Designing a minibinder against GrpE

The binder covers a mostly helical surface of GrpE from Lactobacillaceae, where leucines, valines and alanines lie among charged and polar side chains. Every structure and effect on binding below is a structure prediction model's estimate, and nothing has been measured.

Target sequence: MSNKKEAQSSAAKDDQQAKANAAKAKDPTAKDIKKKVQQPTENDTVDQSAEIDKLNDKLAEKDDQLLRAQAEIANIQQRQKKETAQLMKYDGQQLAHDVVPELDNLERALNTDVQDEAAKQLKHGVEMVYNHLQNALKENNVTEIEALNKPFDPTLHQAVQTTPVGPDQKPDTVVAVLQKGYMLKDRVLRPAMVVVAQ

Starting binder, 89 residues: GRRRFRRRFRRFMRELFKEFREILEGMAKVKDPEPFLEAIEDLLKNMRKILKKFAKQNPEIKEIFEDEFDEDFEDLFELFRKIRRKLRG

Mutated residues always belong to the binder, and the partners they touch belong to the target. Each mutant is built from and compared with the running best, initially the starting design.

Problem. A mutant has arginine in place of Glu19, alanine in place of Leu43 and aspartate in place of Asn58. Glu19 lies against Met128 and Val129 and hydrogen-bonds to His132, Leu43 touches Leu106 and Val129, and Asn58 has no steady partner. Do these mutations improve predicted complementarity?

Solution. No, predicted binding worsens, and no reliable pose emerges. Losing a hydrogen bond and nonpolar bulk could both contribute.

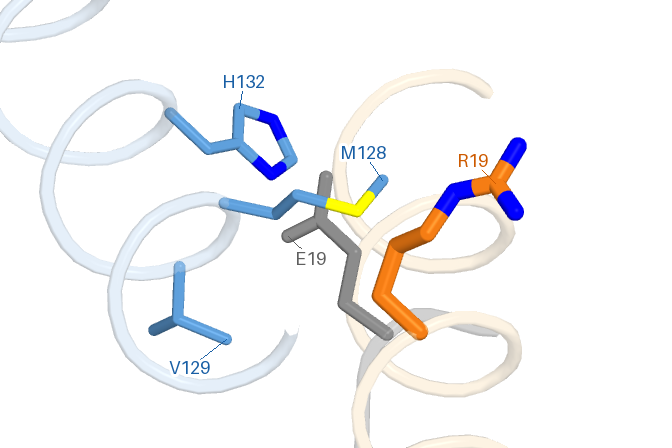
Arginine in place of Glu19, overlaid on the earlier pose near Met128, Val129 and His132, with old side chains gray, new ones orange and target residues blue. Only one of the repeated predictions is pictured each time, with dashes for its possible hydrogen bonds; the discussion ignores those that don't recur across predictions.

Problem. Take aspartate in place of Glu19, phenylalanine in place of Leu43 and arginine in place of Gln57, which grazes Gln94. Is the predicted binder better or worse?

Solution. Neither; it stays comparable and is set aside. Phe43 reaches Glu102, Leu106 and Leu133, and Arg57 forms a salt bridge with Asp91, but the shorter Asp19 keeps only Val129. Gains and losses may cancel.

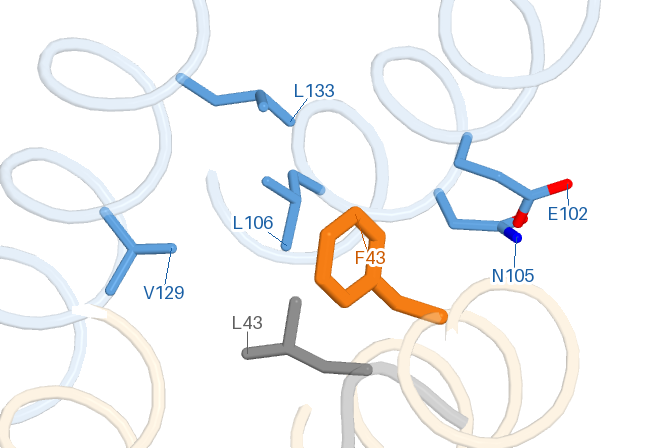
Phenylalanine in place of Leu43, near Glu102, Leu106, Val129 and Leu133.

Problem. Consider glutamine in place of Glu15, asparagine in place of Leu43 and histidine in place of Asn46. Glu15 brushes His132, and Asn46 hydrogen-bonds to Glu102. Does the modelled grip weaken or strengthen?

Solution. It weakens greatly, leaving no credible pose. A polar amide probably suits Leu43's oily surroundings poorly, though the other mutations may share the blame.

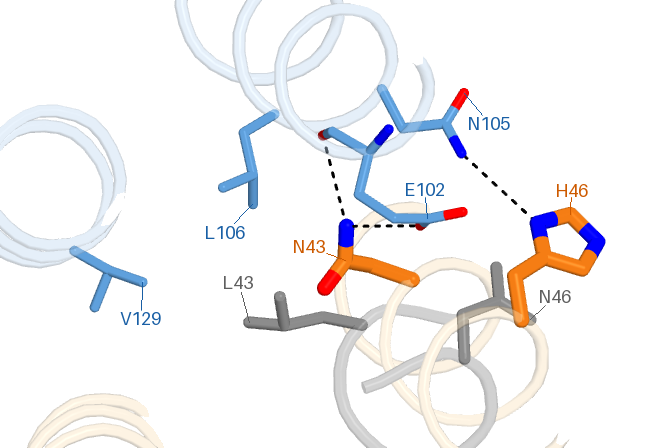
Asparagine in place of Leu43 and histidine in place of Asn46, near Glu102, Leu106 and Val129.

Problem. Leu43, in the second helix, rests on Leu106 and Val129. What is the expected effect of phenylalanine in place of Leu43, alone?

Solution. It is expected to enhance binding, and becomes the running best. The ring meets Glu102, Leu106 and Leu133, and the binder's Met27 gains Leu122, although Glu19 loses its hydrogen bond. The larger side chain probably fills the space between target helices better.

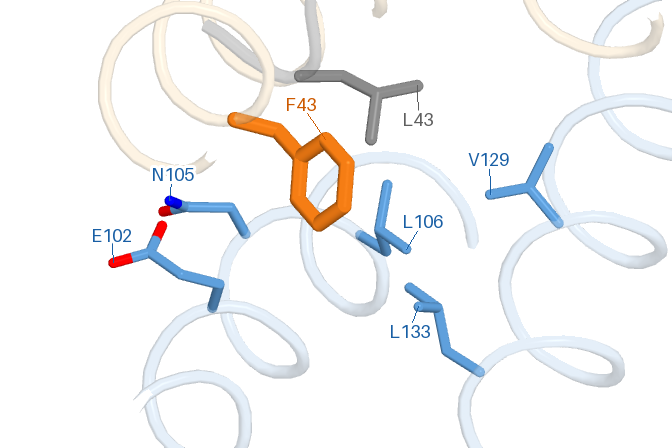
Phenylalanine in place of Leu43, beside Glu102, Leu106, Val129 and Leu133.

Problem. Phe36 covers Val114, Leu122 and Lys123, while Asp42 forms a salt bridge with Arg108. Would lysine in place of Phe36 and threonine in place of Asp42 likely compromise the predicted hold?

Solution. Yes, severely, and the model cannot place the binder confidently. Putting charge on a nonpolar patch and removing a charge pair are both plausible causes.

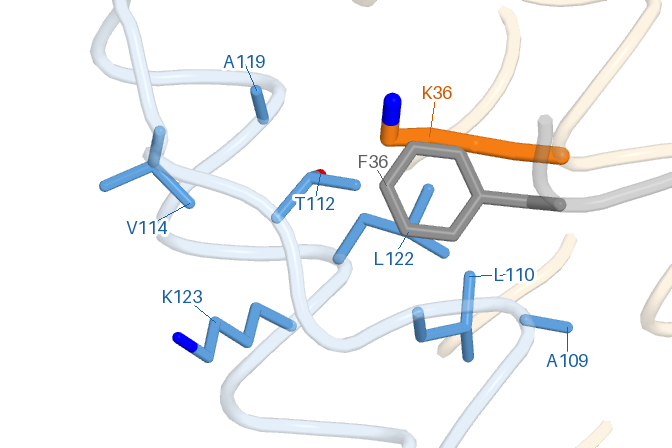
Lysine in place of Phe36, near Val114, Leu122 and Lys123.

Problem. The first helix receives lysine in place of Arg8, leucine in place of Phe20 and valine in place of Ile23. Arg8 pairs with Glu139, Phe20 touches Val129, and Ile23 meets Leu122, Gly125 and Val126. Does modelled complementarity improve?

Solution. Yes, predicted binding improves greatly, giving a new running best. Lys8 loses the salt bridge, Leu20 keeps Val129, and Val23 keeps Gly125 and Val126. Glu19 regains its hydrogen bond to His132, and Phe43 adds Val129. Smaller side chains may let the helix settle closer, but no single mutation can be credited.

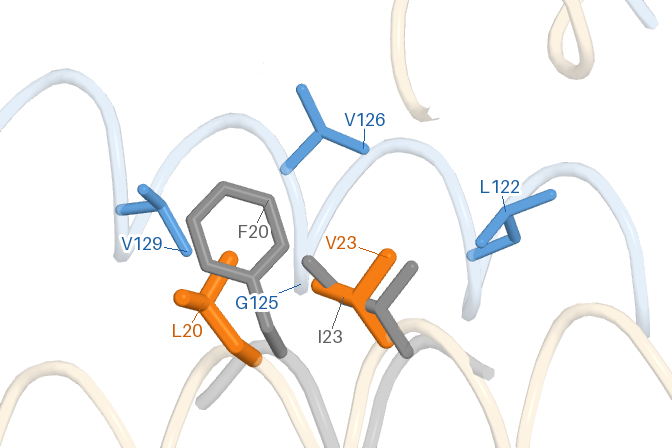
Valine in place of Ile23 and leucine in place of Phe20, near Leu122, Gly125, Val126 and Val129.

Problem. Ala39 skims Asn105, Arg108 and Ala109, and Phe54 rests on Leu95. Do leucine in place of Ala39 and valine in place of Phe54 make a better or worse predicted binder?

Solution. A much worse one. Leu39 contacts Arg108 and Ala109, but Val54 scarcely reaches Leu95, and Glu19 loses Val129. Lost coverage at 54 or crowding at 39 may be responsible.

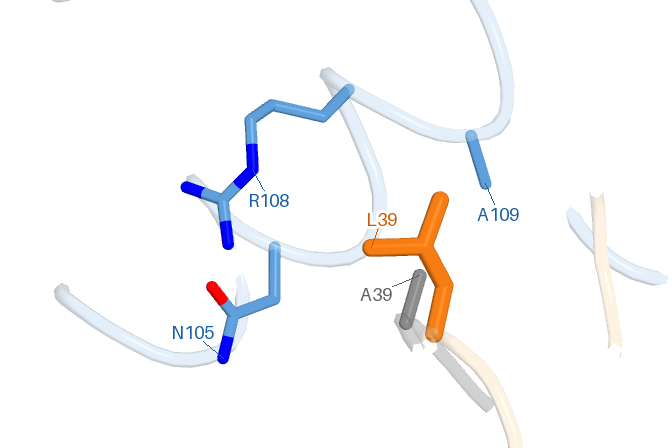
Leucine in place of Ala39, near Asn105, Arg108 and Ala109.

Problem. Take isoleucine in place of Glu19, tyrosine in place of Val30 and asparagine in place of Met47. Glu19 engages Val129 and His132, the loop residue Val30 nestles against Ala118, Ala119 and Leu122, and Met47 touches Glu102. Does the computed grip weaken or strengthen?

Solution. It weakens sharply, with no dependable pose. Isoleucine cannot make glutamate's hydrogen bond, and tyrosine may be too bulky, but the effects cannot be separated.

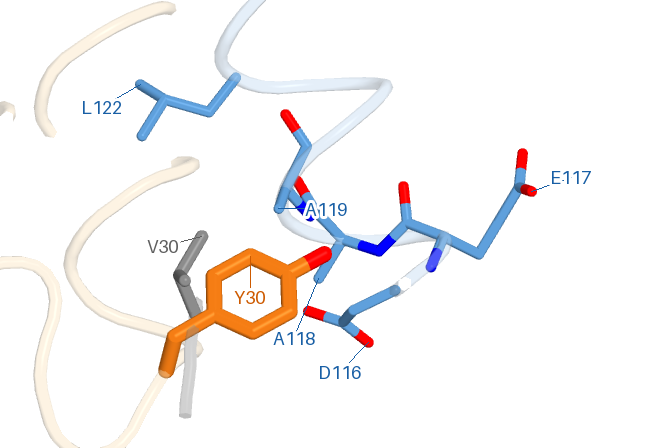
Tyrosine in place of Val30, overlaid on the earlier pose near Ala118, Ala119 and Leu122.

Problem. Phe43 spans Glu102, Leu106, Val129 and Leu133, and Lys53 pairs with Asp98. What is expected from methionine in place of Phe43 and arginine in place of Lys53?

Solution. Binding is expected to diminish greatly. Arg53 preserves the salt bridge, whereas Met43 retains only Glu102, so lost nonpolar packing is the likelier cause.

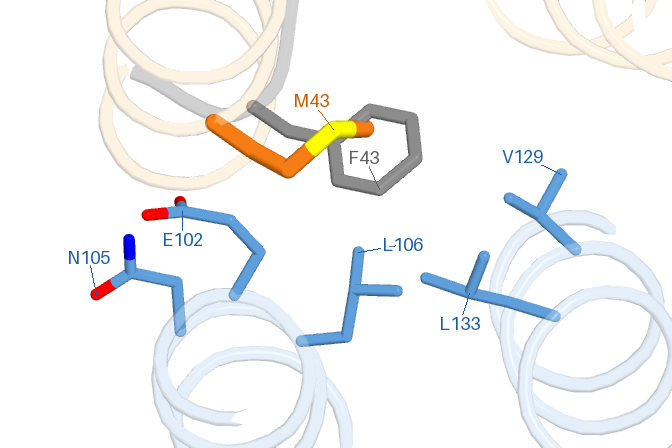
Methionine in place of Phe43, near Glu102, Leu106, Val129 and Leu133.

Problem. Phe5 has no steady partner, and Ala39 only grazes Asn105, Arg108 and Ala109. Would arginine in place of Phe5 and valine in place of Ala39 likely compromise the modelled hold?

Solution. Unlikely; the predicted hold tightens, and this becomes the running best. Val39 sits against Ala109, perhaps closing a small gap. Arg5 makes no lasting target contact, but may still contribute.

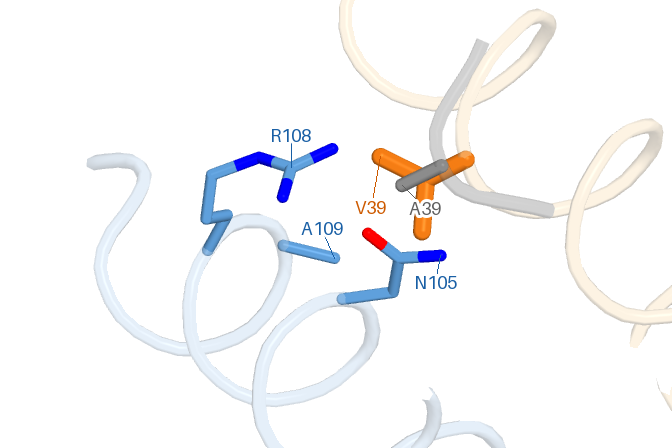
Valine in place of Ala39, near Asn105, Arg108 and Ala109.

Problem. Phe54, in the second helix, lies on Leu95. Does tyrosine in place of Phe54 improve predicted complementarity?

Solution. No, predicted binding is about the same, and the running best stands. Tyr54 still covers Leu95, and its hydroxyl apparently adds little.

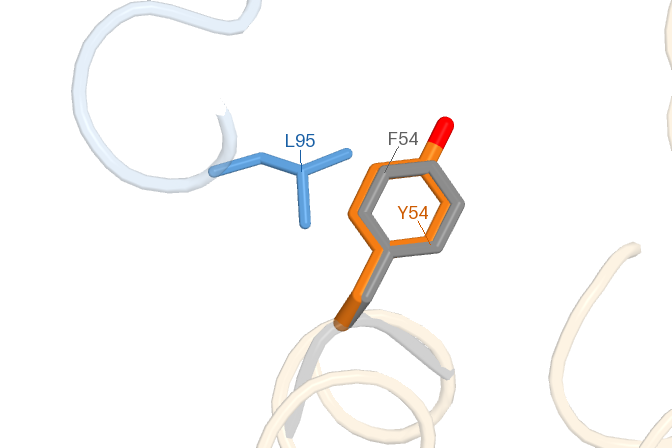
Tyrosine in place of Phe54, beside Leu95.

Problem. Combine tyrosine in place of Phe54 with alanine in place of Lys86, a third-helix residue without steady target contact. Is the predicted binder better or worse?

Solution. Neither; it stays comparable and is not kept. The ring remains on Leu95, and position 86 stays clear of the interface, which probably explains its indifference.

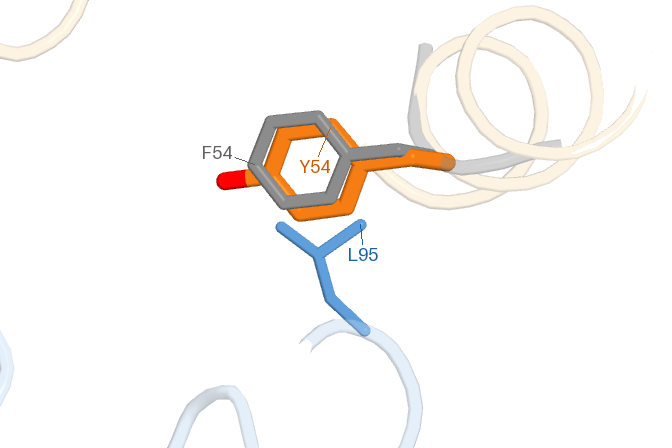
Tyrosine in place of Phe54 in this mutant, beside Leu95.

Problem. Consider lysine in place of Leu16, isoleucine in place of Phe43 and tyrosine in place of Ile50. Leu16 brushes Val129 and His132, Phe43 sits among Leu106, Val129 and Leu133, and Ile50 touches Asp98 and Val99. Does the modelled grip weaken or strengthen?

Solution. It weakens drastically, and the pose becomes uncertain. Added charge at 16, a missing ring at 43 and extra bulk at 50 are all suspects.

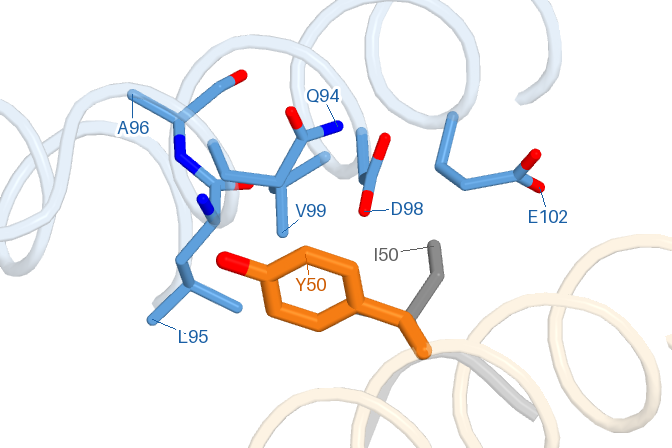
Tyrosine in place of Ile50, overlaid on the earlier pose near Leu95, Asp98 and Val99.

Problem. Phe43 contacts Glu102 as well as Leu106, Val129 and Leu133. What is the expected effect of lysine in place of Phe43?

Solution. Binding is expected to fall steeply, with no trustworthy pose. Despite the nearby glutamate, this site probably needs nonpolar bulk and tolerates buried charge poorly.

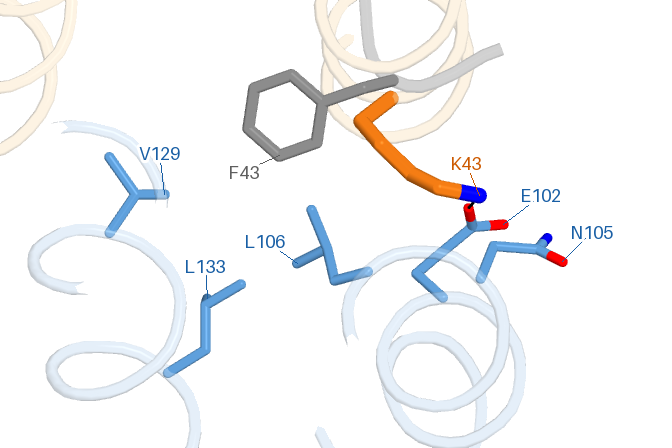
Lysine in place of Phe43, near Glu102, Leu106, Val129 and Leu133.

Problem. Leu16 only just reaches Val129 and His132. Would phenylalanine in place of Leu16 likely compromise the predicted hold?

Solution. Unlikely; it stays about the same, and the mutation is dropped. Phe16 meets Val129 and the binder's Glu15 gains a hydrogen bond to His132. The contacts do not explain why no benefit follows.

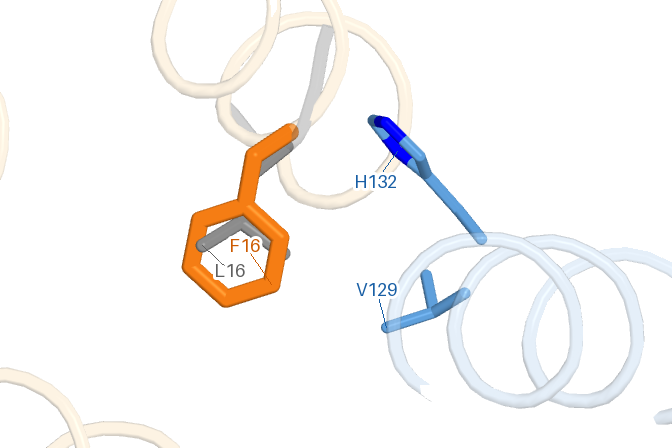
Phenylalanine in place of Leu16, near Val129 and His132.

The best design overall carries Arg5, Lys8, Leu20, Val23, Val39 and Phe43. It has a confidently modelled interface and is predicted to bind far better than the start.

Final binder: GRRRRRRKFRRFMRELFKELREVLEGMAKVKDPEPFLEVIEDFLKNMRKILKKFAKQNPEIKEIFEDEFDEDFEDLFELFRKIRRKLRG

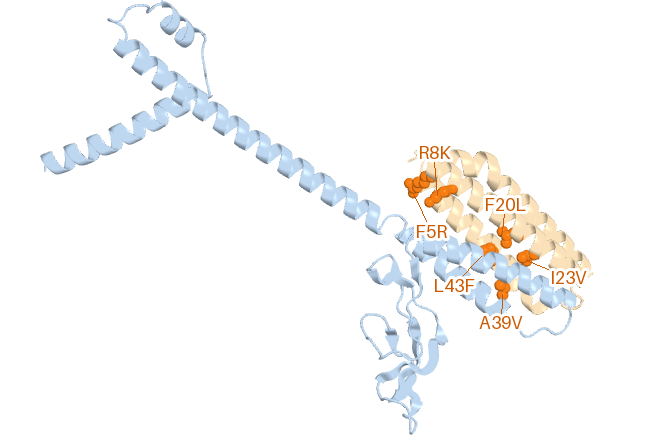
The final complex, with the target pale blue, the binder pale orange and side chains differing from the start as orange spheres.

The predictions favor a nonpolar core centred on binder Phe43, against target Leu106, Val129 and Leu133. Around it they favor modest aliphatic side chains, though these arrived alongside other mutations: Leu20 on target Val129, Val23 on Gly125 and Val126, and Val39 on Ala109. Binder position 54 accepts either phenylalanine or tyrosine over target Leu95.

The favored design also keeps binder Phe12 on target His132, Leu133 and Ala136, binder Met27, Val30 and Phe36 around target Leu122, and binder Ile50 on target Asp98 and Val99. Its polar links join binder Glu19, Asn46 and Lys53 to target His132, Glu102 and Asp98, respectively. The predictions argue most clearly against charge at binder position 43. With less certainty, they discourage smaller or polar residues there, charge at 36, bulky replacements at 30 or 50, and losing the ring at 54.